The target was the HTH-type transcriptional regulator SarZ from Aerococcaceae.

Target sequence: MNKIKEVESLKAYIGLKRTTNRIEADTRKLIAKYKLNMNEFAILEFLLHKGPATMQVLKEGILAANTSITYIVDKLCEKNYIVREFDSKDRRIINVSLTEQGRELISELFPIHAEQLTEAFEHISLEEMGQLRHLLKKINGISSNF

Starting antibody Fv, numbered sequentially along each chain: VH: QVQLQESGPGLVKPSETLSLTCTVSGFSVKNESWHWVRQAPGKGLEWLGVILISGTRYYNTPFTSRLTISVDTSKNQFSLKLSSVTAADTAVYYCARGRYGLPEHWGQGTLVTVSS VL: EIVLTQSPDFQSVTPKEKVTITCRASQSVGSYLHWYQQKPDQSPKLLIKHASTLESGIPSRFSGSGSGTDFTLTINSLEAEDAATYYCQQSKSDSPTFGQGTKLEIK

The predicted pose of the binder on its target:
């Protein structure tokens, strides 16, 4: 094994972890003002940008959680931020959408989150952002648009 | 259009509780975040607190023991109670709509004088 | 507490002139600095948010700049209706604070 590659890989991993931890700490502080955790926020953000979704689509789209999607949806329903409706043709299918109150909440919150992300990267040029996104895609072996 | 109207007594005695109501038109009060801000005569603006859509309340530090902000959804109103007032609490009081940290749409303001 | 200090406290200005008002923060607020206009006997009106973003419906003669601790509000070609008191406000800390205000009058 190339010892130089091993050392540089460890340094890169530590840098990624520190950066992620710093950004997520700011995000958690922000969303806690709205009585949300990261999993609840992820669902609300998904529904804001992608529209109504089935439970299966949410489960696949929200990869950060180690908690059952059903539990997170139950919590958000109790807060009146989302509603679930059984599909009229197959009652095993649950469709989820934002309520008016949920839409107002995430519409207020998401721009603040986006502003915090912009500030977190303020010292990185647009060119460097493109290089960073490119390298992250290569590491993950994916074609998603970061 | 959003319209905000402050109401309450214009005169409050020292040591008593200042109580104001903001009546909201054009929005459901439960679907927005609401601020109180005041301005002493001839002075600048002082942020008092906010109640967020989530129901979470944040109060400016000097007021944490004296201030209560609440919402009445049946009347589409939110309110301010400031206990143990002194002459230093004499000010124009504004209600406002806006996200945390940023009061955006303001009411007309109501003067409250604290005097014997 | 983050203290905002505006300069000048008062300025008498001629219509059509350029006006510059400054706001200095006691510690960095990043870009979380906003500007309000308050005309006599009226409530404050948001002009500029996040240092430089002009609020909808505000005339383009108003602009804002700066980051960190030093911020500027500029009125290009002053109009008579711009006579007012101007306040900066920060939202970086958990409790927003305002500057002491800058009063503009027309000569």
């Amino acid at each position: 094994m190339n010892k130089i590659k091993e050392v540089e890989s460890l340094k890169a991993y530590i840098g990624l972890k520190r950066t992620t931890n710093r950004i997520e700490a700011d995000t958690r502080k922000l969303i806690a003002k709205y009585k949300l955790n990261m999993n609840e926020f992820a669902i609300l953000e998904f529904l804001l940008h992608k529209g109504p979704a089935t439970m299966q689509v949410l489960k696949e789209g929200i990869l950060a959680a180690n908690t059952s999607i059903t539990y997170i949806v139950d919590k958000l329903c109790e807060k009146n931020y989302i509603v679930r409706e059984f599909d009229s043709k197959d009652r095993r299918i649950i469709n989820v959408s934002l309520t008016e109150q949920g839409r107002e909440l995430i519409s207020e919150l998401f721009p603040i989150h986006a502003e915090q992300l912009t500030e977190a990267f303020e010292h990185i040029s647009l060119e460097e952002m493109g290089q960073l996104r490119h390298l992250l895609k290569k590491i993950n072996g994916i074609s998603s648009n970061f | 259009q959003v319209q905000l109207q402050e109401s309450g007594p214009g005169l409050v005695k020292p040591s008593e509780t200042l109580s104001l109501t903001c009546t909201v038109s054009g929005f459901s009060v439960k679907n927005e975040s609401w601020h109180w801000v005041r301005q002493a005569p001839g002075k600048g603006l002082e942020w008092l607190g906010v109640i967020l859509i989530s129901g979470t309340r944040y109060y400016n530090t000097p007021f944490t023991s004296r201030l209560t902000i609440s919402v009445d959804t049946s009347k589409n109103q939110f309110s301010l109670k400031l206990s143990s007032v002194t002459a230093a609490d004499t000010a124009v009081y504004y209600c406002a709509r806006g996200r945390y940290g940023l009061p955006e749409h303001w009411g007309q303001g109501t003067l409250v004088t604290v005097s014997s | 507490e983050i203290v905002l200090t505006q300069s000048p406290d008062f300025q008498s200005v001629t219509p059509k002139e350029k006006v510059t008002i400054t706001c200095r923060a006691s510690q960095s607020v990043g870009s979380y600095l906003h500007w309000y206009q308050q005309k006599p006997d009226q409530s404050p009106k948001l002009l500029i948010k996040h240092a430089s973003t002009l609020e909808s419906g505000i005339p383009s003669r108003f602009s804002g700049s700066g980051s960190g601790t030093d911020f500027t509000l500029t009125i290009n070609s002053l109009e008579a209706e711009d006579a007012a008191t101007y306040y900066c406000q920060q939202s970086k800390s958990d409790s927003p604070t305002f500057g002491q205000g800058t009063k503009l009058e027309i000569k």

All structures and binding outcomes here were predictions, with no measurements behind them.

The first mutant combined heavy S33Y and Y100M. Ser33, in CDR-H1, had hydrogen-bonded to target Glu108, while Tyr100, in CDR-H3, had rested against target Lys33. The pair greatly worsened predicted binding and left no reliable pose. Tyrosine may have been too bulky for the serine's place, but neither edit could be blamed individually.

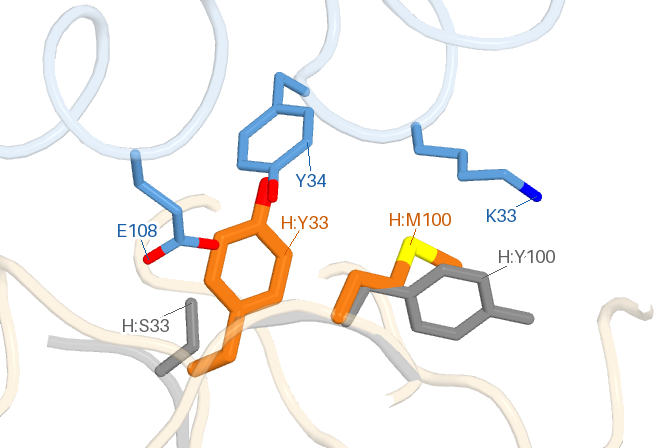
Heavy S33Y and Y100M overlaid on the parent pose near target Lys33 and Glu108, with old side chains gray, new ones orange and target residues blue. Only one of the repeated predictions is pictured each time, with dashes for its possible hydrogen bonds; the description keeps to bonds found in a majority of the models.

Next came heavy N31T and I53Q. Asn31 had hydrogen-bonded to target Glu100 and touched Gln101, and Ile53, in CDR-H2, had lain against target Gln101, Glu104 and Leu105. Following these edits, the modelled complex showed severely impaired binding. Its geometry was uncertain, though losing either the hydrogen bond or the nonpolar packing could have been responsible.

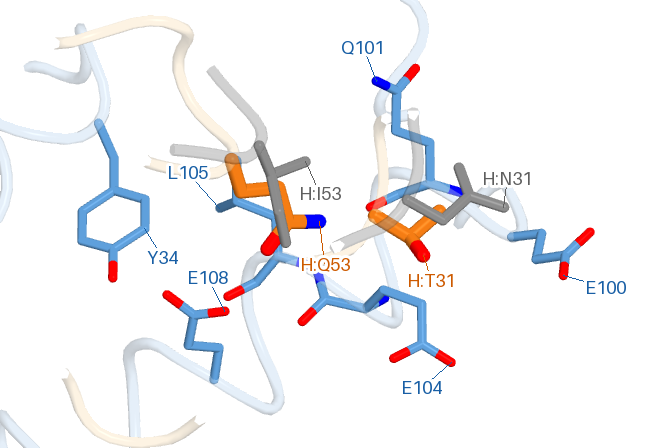
Heavy N31T and I53Q on the parent pose, near target Glu100, Gln101, Glu104 and Leu105.

Heavy R99N replaced a CDR-H3 arginine that had formed a salt bridge with target Glu115 and stretched along Glu108 and Ile112. This edit sharply weakened the predicted interaction, and the binder could not be placed with confidence. Asparagine probably lacked both the reach and the positive charge that suited this acidic helix.

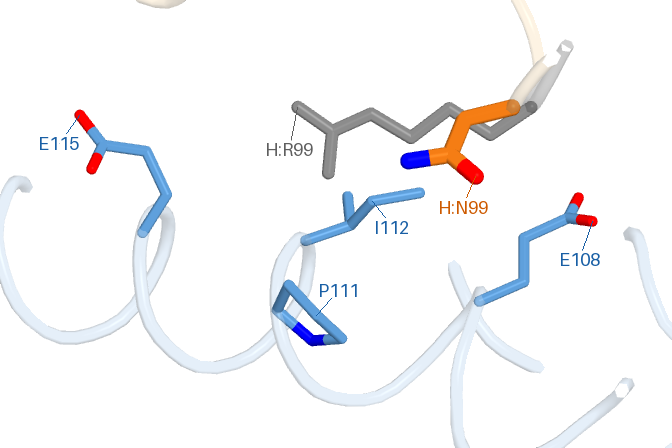
Heavy R99N beside target Glu108, Ile112 and Glu115.

Heavy L52V shortened a CDR-H2 side chain that had nestled against target Lys33 and Tyr34. The computed verdict was much worse binding, with no dependable pose. Although also hydrophobic, valine branches closer to the backbone and may have failed to fill the same space.

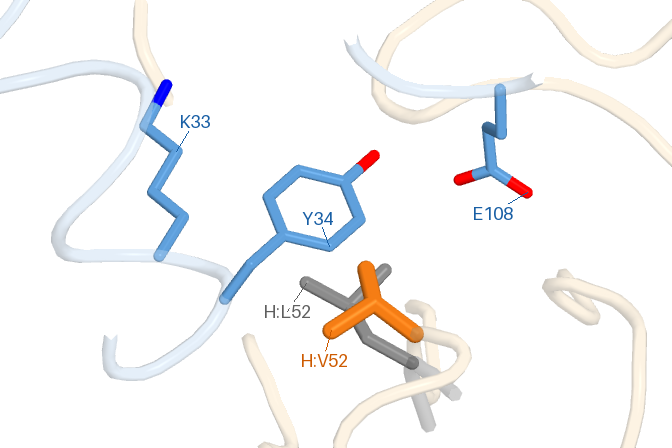
Heavy L52V with target Lys33, Tyr34 and Glu108.

Heavy E32H changed a CDR-H1 glutamate that had sat close to target Glu104. Binding was computed to be far tighter. His32 packed against that same glutamate, so the likely explanation was that a useful contact had replaced repulsion between two negative charges. This mutant became the parent sequence.

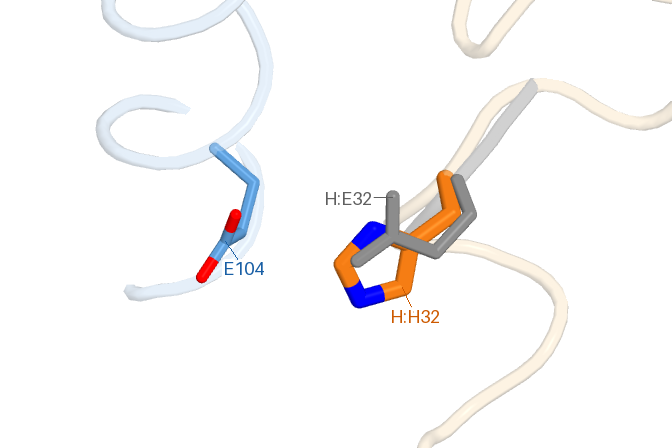
Heavy E32H next to target Glu104.

Light D94W replaced the CDR-L3 aspartate that had formed a salt bridge with target Lys33. With tryptophan introduced, predicted affinity fell steeply. No trustworthy pose emerged, but the loss of charge pairing was a plausible cause, perhaps compounded by the large ring.

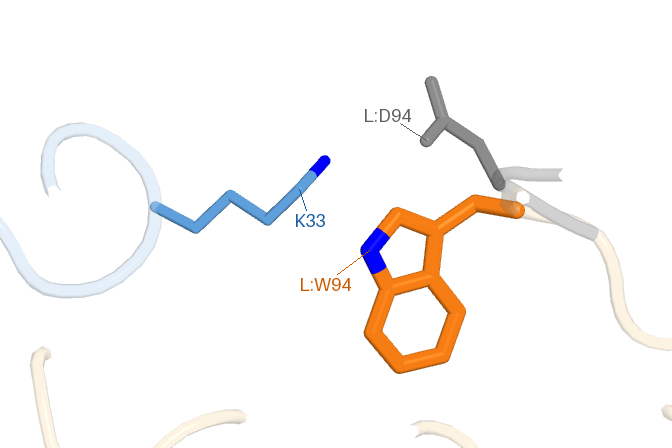
Light D94W on the parent pose, beside target Lys33.

Heavy I53D was then paired with light D94N, altering both the isoleucine against target Gln101, Glu104 and Leu105 and the aspartate paired with target Lys33. Together they made modelled binding much worse and the pose unreliable. Heavy Asp53 may have been repelled by target Glu104, while light Asn94 kept roughly the aspartate's shape without its charge.

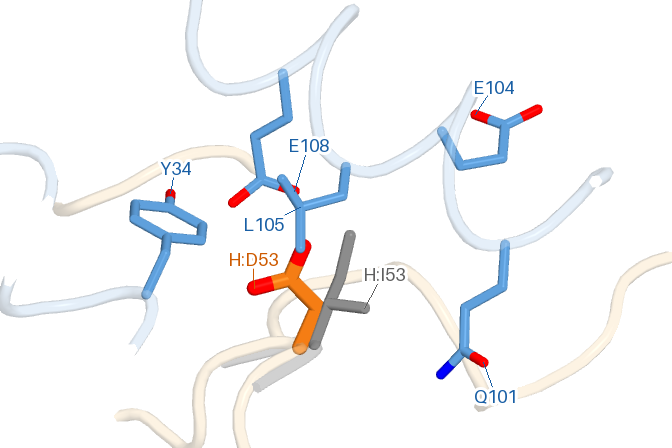
Heavy I53D on the parent pose, near target Gln101, Glu104 and Leu105.

Heavy R99S with light D94T exchanged the salt-bridge partners of target Glu115 and Lys33, respectively, for small hydroxyl side chains. The resulting complex showed badly impaired binding in the prediction. New contacts could not be assigned, but the result fitted the single edits at these positions, which had also removed the charges.

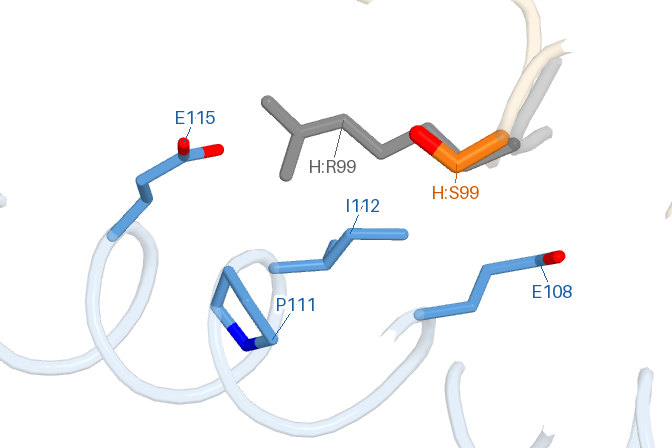
Heavy R99S on the parent pose, near target Glu108, Ile112 and Glu115.

Another mutant carried heavy I53R and Y100L, where isoleucine had touched target Gln101, Glu104 and Leu105, and tyrosine had touched target Lys33. The combination greatly weakened the computed interaction and gave no clear binding geometry. Despite the nearby glutamates, arginine may have fitted poorly where a compact nonpolar residue had been, although this mutant could not separate the two edits.

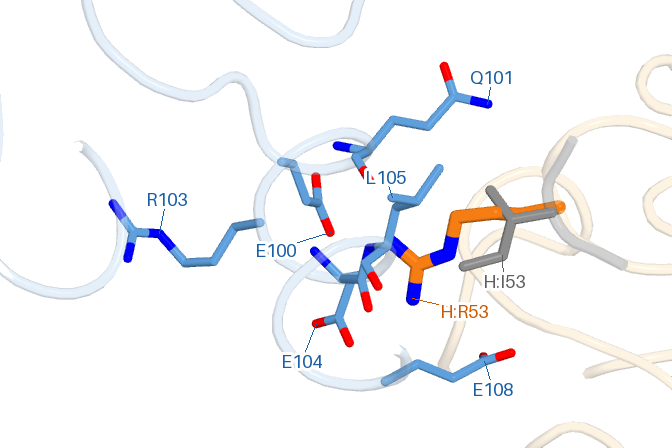
Heavy I53R on the parent pose, near target Glu100, Gln101, Glu104, Leu105 and Glu108.

Heavy K30H and I53G followed. Lys30, in CDR-H1, had hydrogen-bonded through its backbone to target Gln101, on the helix where heavy Ile53 packed. The predicted verdict was far poorer binding, without a settled pose. Histidine could in principle have kept a backbone bond, so removal of the isoleucine side chain was the likelier, though unproven, cause.

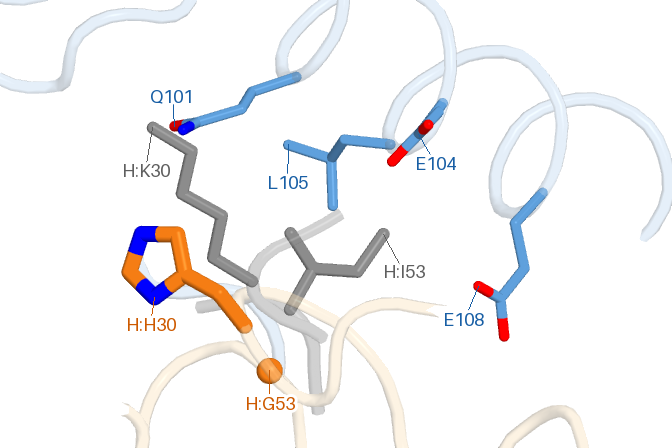
Heavy K30H and I53G with target Gln101, Glu104 and Leu105.

Light G30Y and Y32R both lay in CDR-L1. Gly30 had made no consistent contact, while Tyr32 had touched target Glu115 and hydrogen-bonded to Glu119 and the Gln116 backbone. Tighter binding was computed, and both edits entered the parent sequence.

Light Tyr30 now lay against target Glu119 and Glu122, and light Arg32 packed against Glu119 and formed a salt bridge with it. Light Lys92 lost its own bridge to that glutamate. The added surface and new charge pair together apparently outweighed the lost contacts.

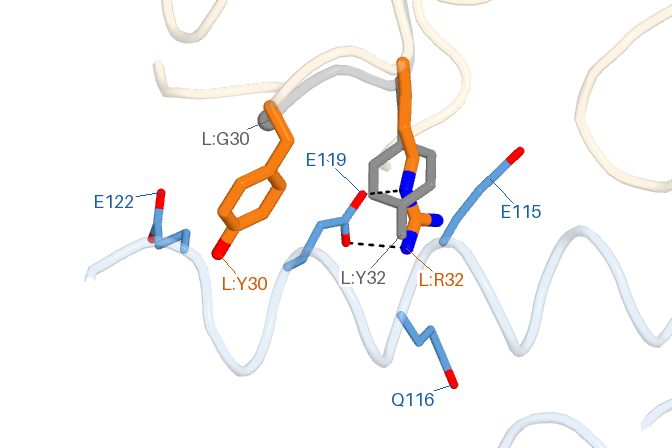
Light G30Y and Y32R with target Glu115, Gln116, Glu119 and Glu122.

Heavy S54G removed a side chain from CDR-H2. Ser54 had hydrogen-bonded to the backbone of target Lys33, touched Tyr34 and Lys35, and bonded to Lys35 through its own backbone. With glycine in place, predicted affinity held about steady, and the edit was not kept. Only the backbone bond to Lys35 remained, suggesting that the side chain had added little overall.

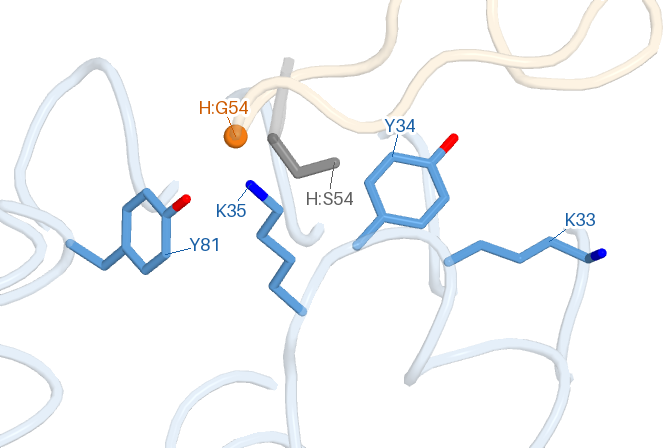
Heavy S54G near target Lys33, Tyr34 and Lys35.

Heavy K30S changed the lysine whose backbone had bonded to target Gln101. It left modelled binding essentially alone, and the parent sequence stayed as it was. Serine made the same bond, which probably explained the tolerance and supported suspecting I53G in the earlier pairing with K30H.

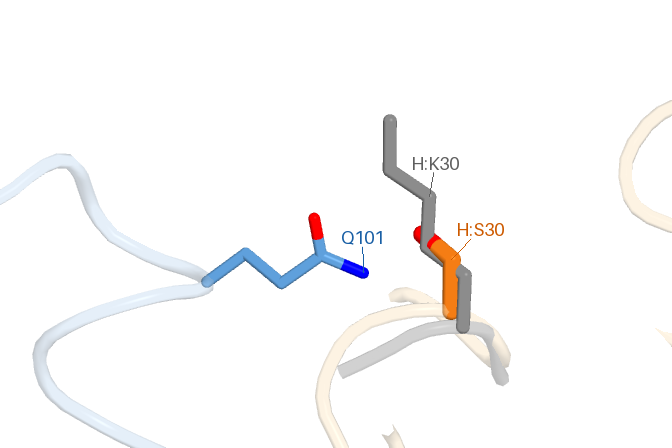
Heavy K30S beside target Gln101.

Heavy Y58L and Y100L replaced tyrosines in CDR-H2 and CDR-H3 that had both leaned on target Lys33. Following these edits, the predicted complex showed improved binding, and both were kept. Leu58 only grazed target Lys33, Leu100 lightly brushed target Leu30, Lys33, Tyr34, Glu108 and Ile112, and heavy Thr56 gained packing against Lys33. These modest contacts did not clearly explain the gain. Still, tolerance of Y100L here pointed toward I53R as the trouble in their earlier pairing.

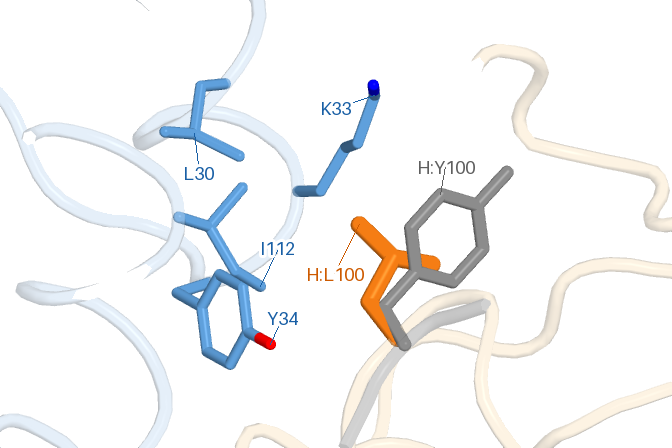
Heavy Y100L among target Leu30, Lys33, Tyr34 and Ile112.

That mutant was the best overall and was predicted to bind far better than the start. It carried heavy E32H, Y58L and Y100L, plus light G30Y and Y32R.

Final sequence: VH: QVQLQESGPGLVKPSETLSLTCTVSGFSVKNHSWHWVRQAPGKGLEWLGVILISGTRLYNTPFTSRLTISVDTSKNQFSLKLSSVTAADTAVYYCARGRLGLPEHWGQGTLVTVSS VL: EIVLTQSPDFQSVTPKEKVTITCRASQSVYSRLHWYQQKPDQSPKLLIKHASTLESGIPSRFSGSGSGTDFTLTINSLEAEDAATYYCQQSKSDSPTFGQGTKLEIK

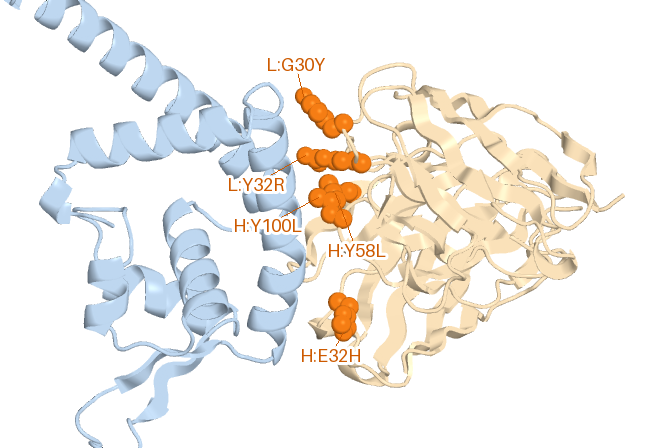
The whole final complex, with the target pale blue, the binder pale orange and side chains changed from the start as orange spheres.

For this target, the predictions favored matching charges: arginine at heavy 99 for target Glu115, aspartate at light 94 for target Lys33, and light Arg32 together with aromatic Tyr30 around target Glu119 and Glu122. Facing target Glu104, heavy 32 did much better as histidine than as an acid.

They also favored nonpolar packing from heavy Leu52 and probably Ile53, which was never edited alone. The hydrogen-bonding heavy Asn31 and Ser33 looked worth keeping, with the same caveat. Heavy 30 and 54 tolerated smaller residues that preserved their backbone bonds, and heavy 58 and 100 did better as a pair of leucines. The things to avoid were acids facing the target's glutamates, neutral replacements at heavy 99 or light 94, and shorter or polar side chains at heavy 52 and 53, so far as these were tried.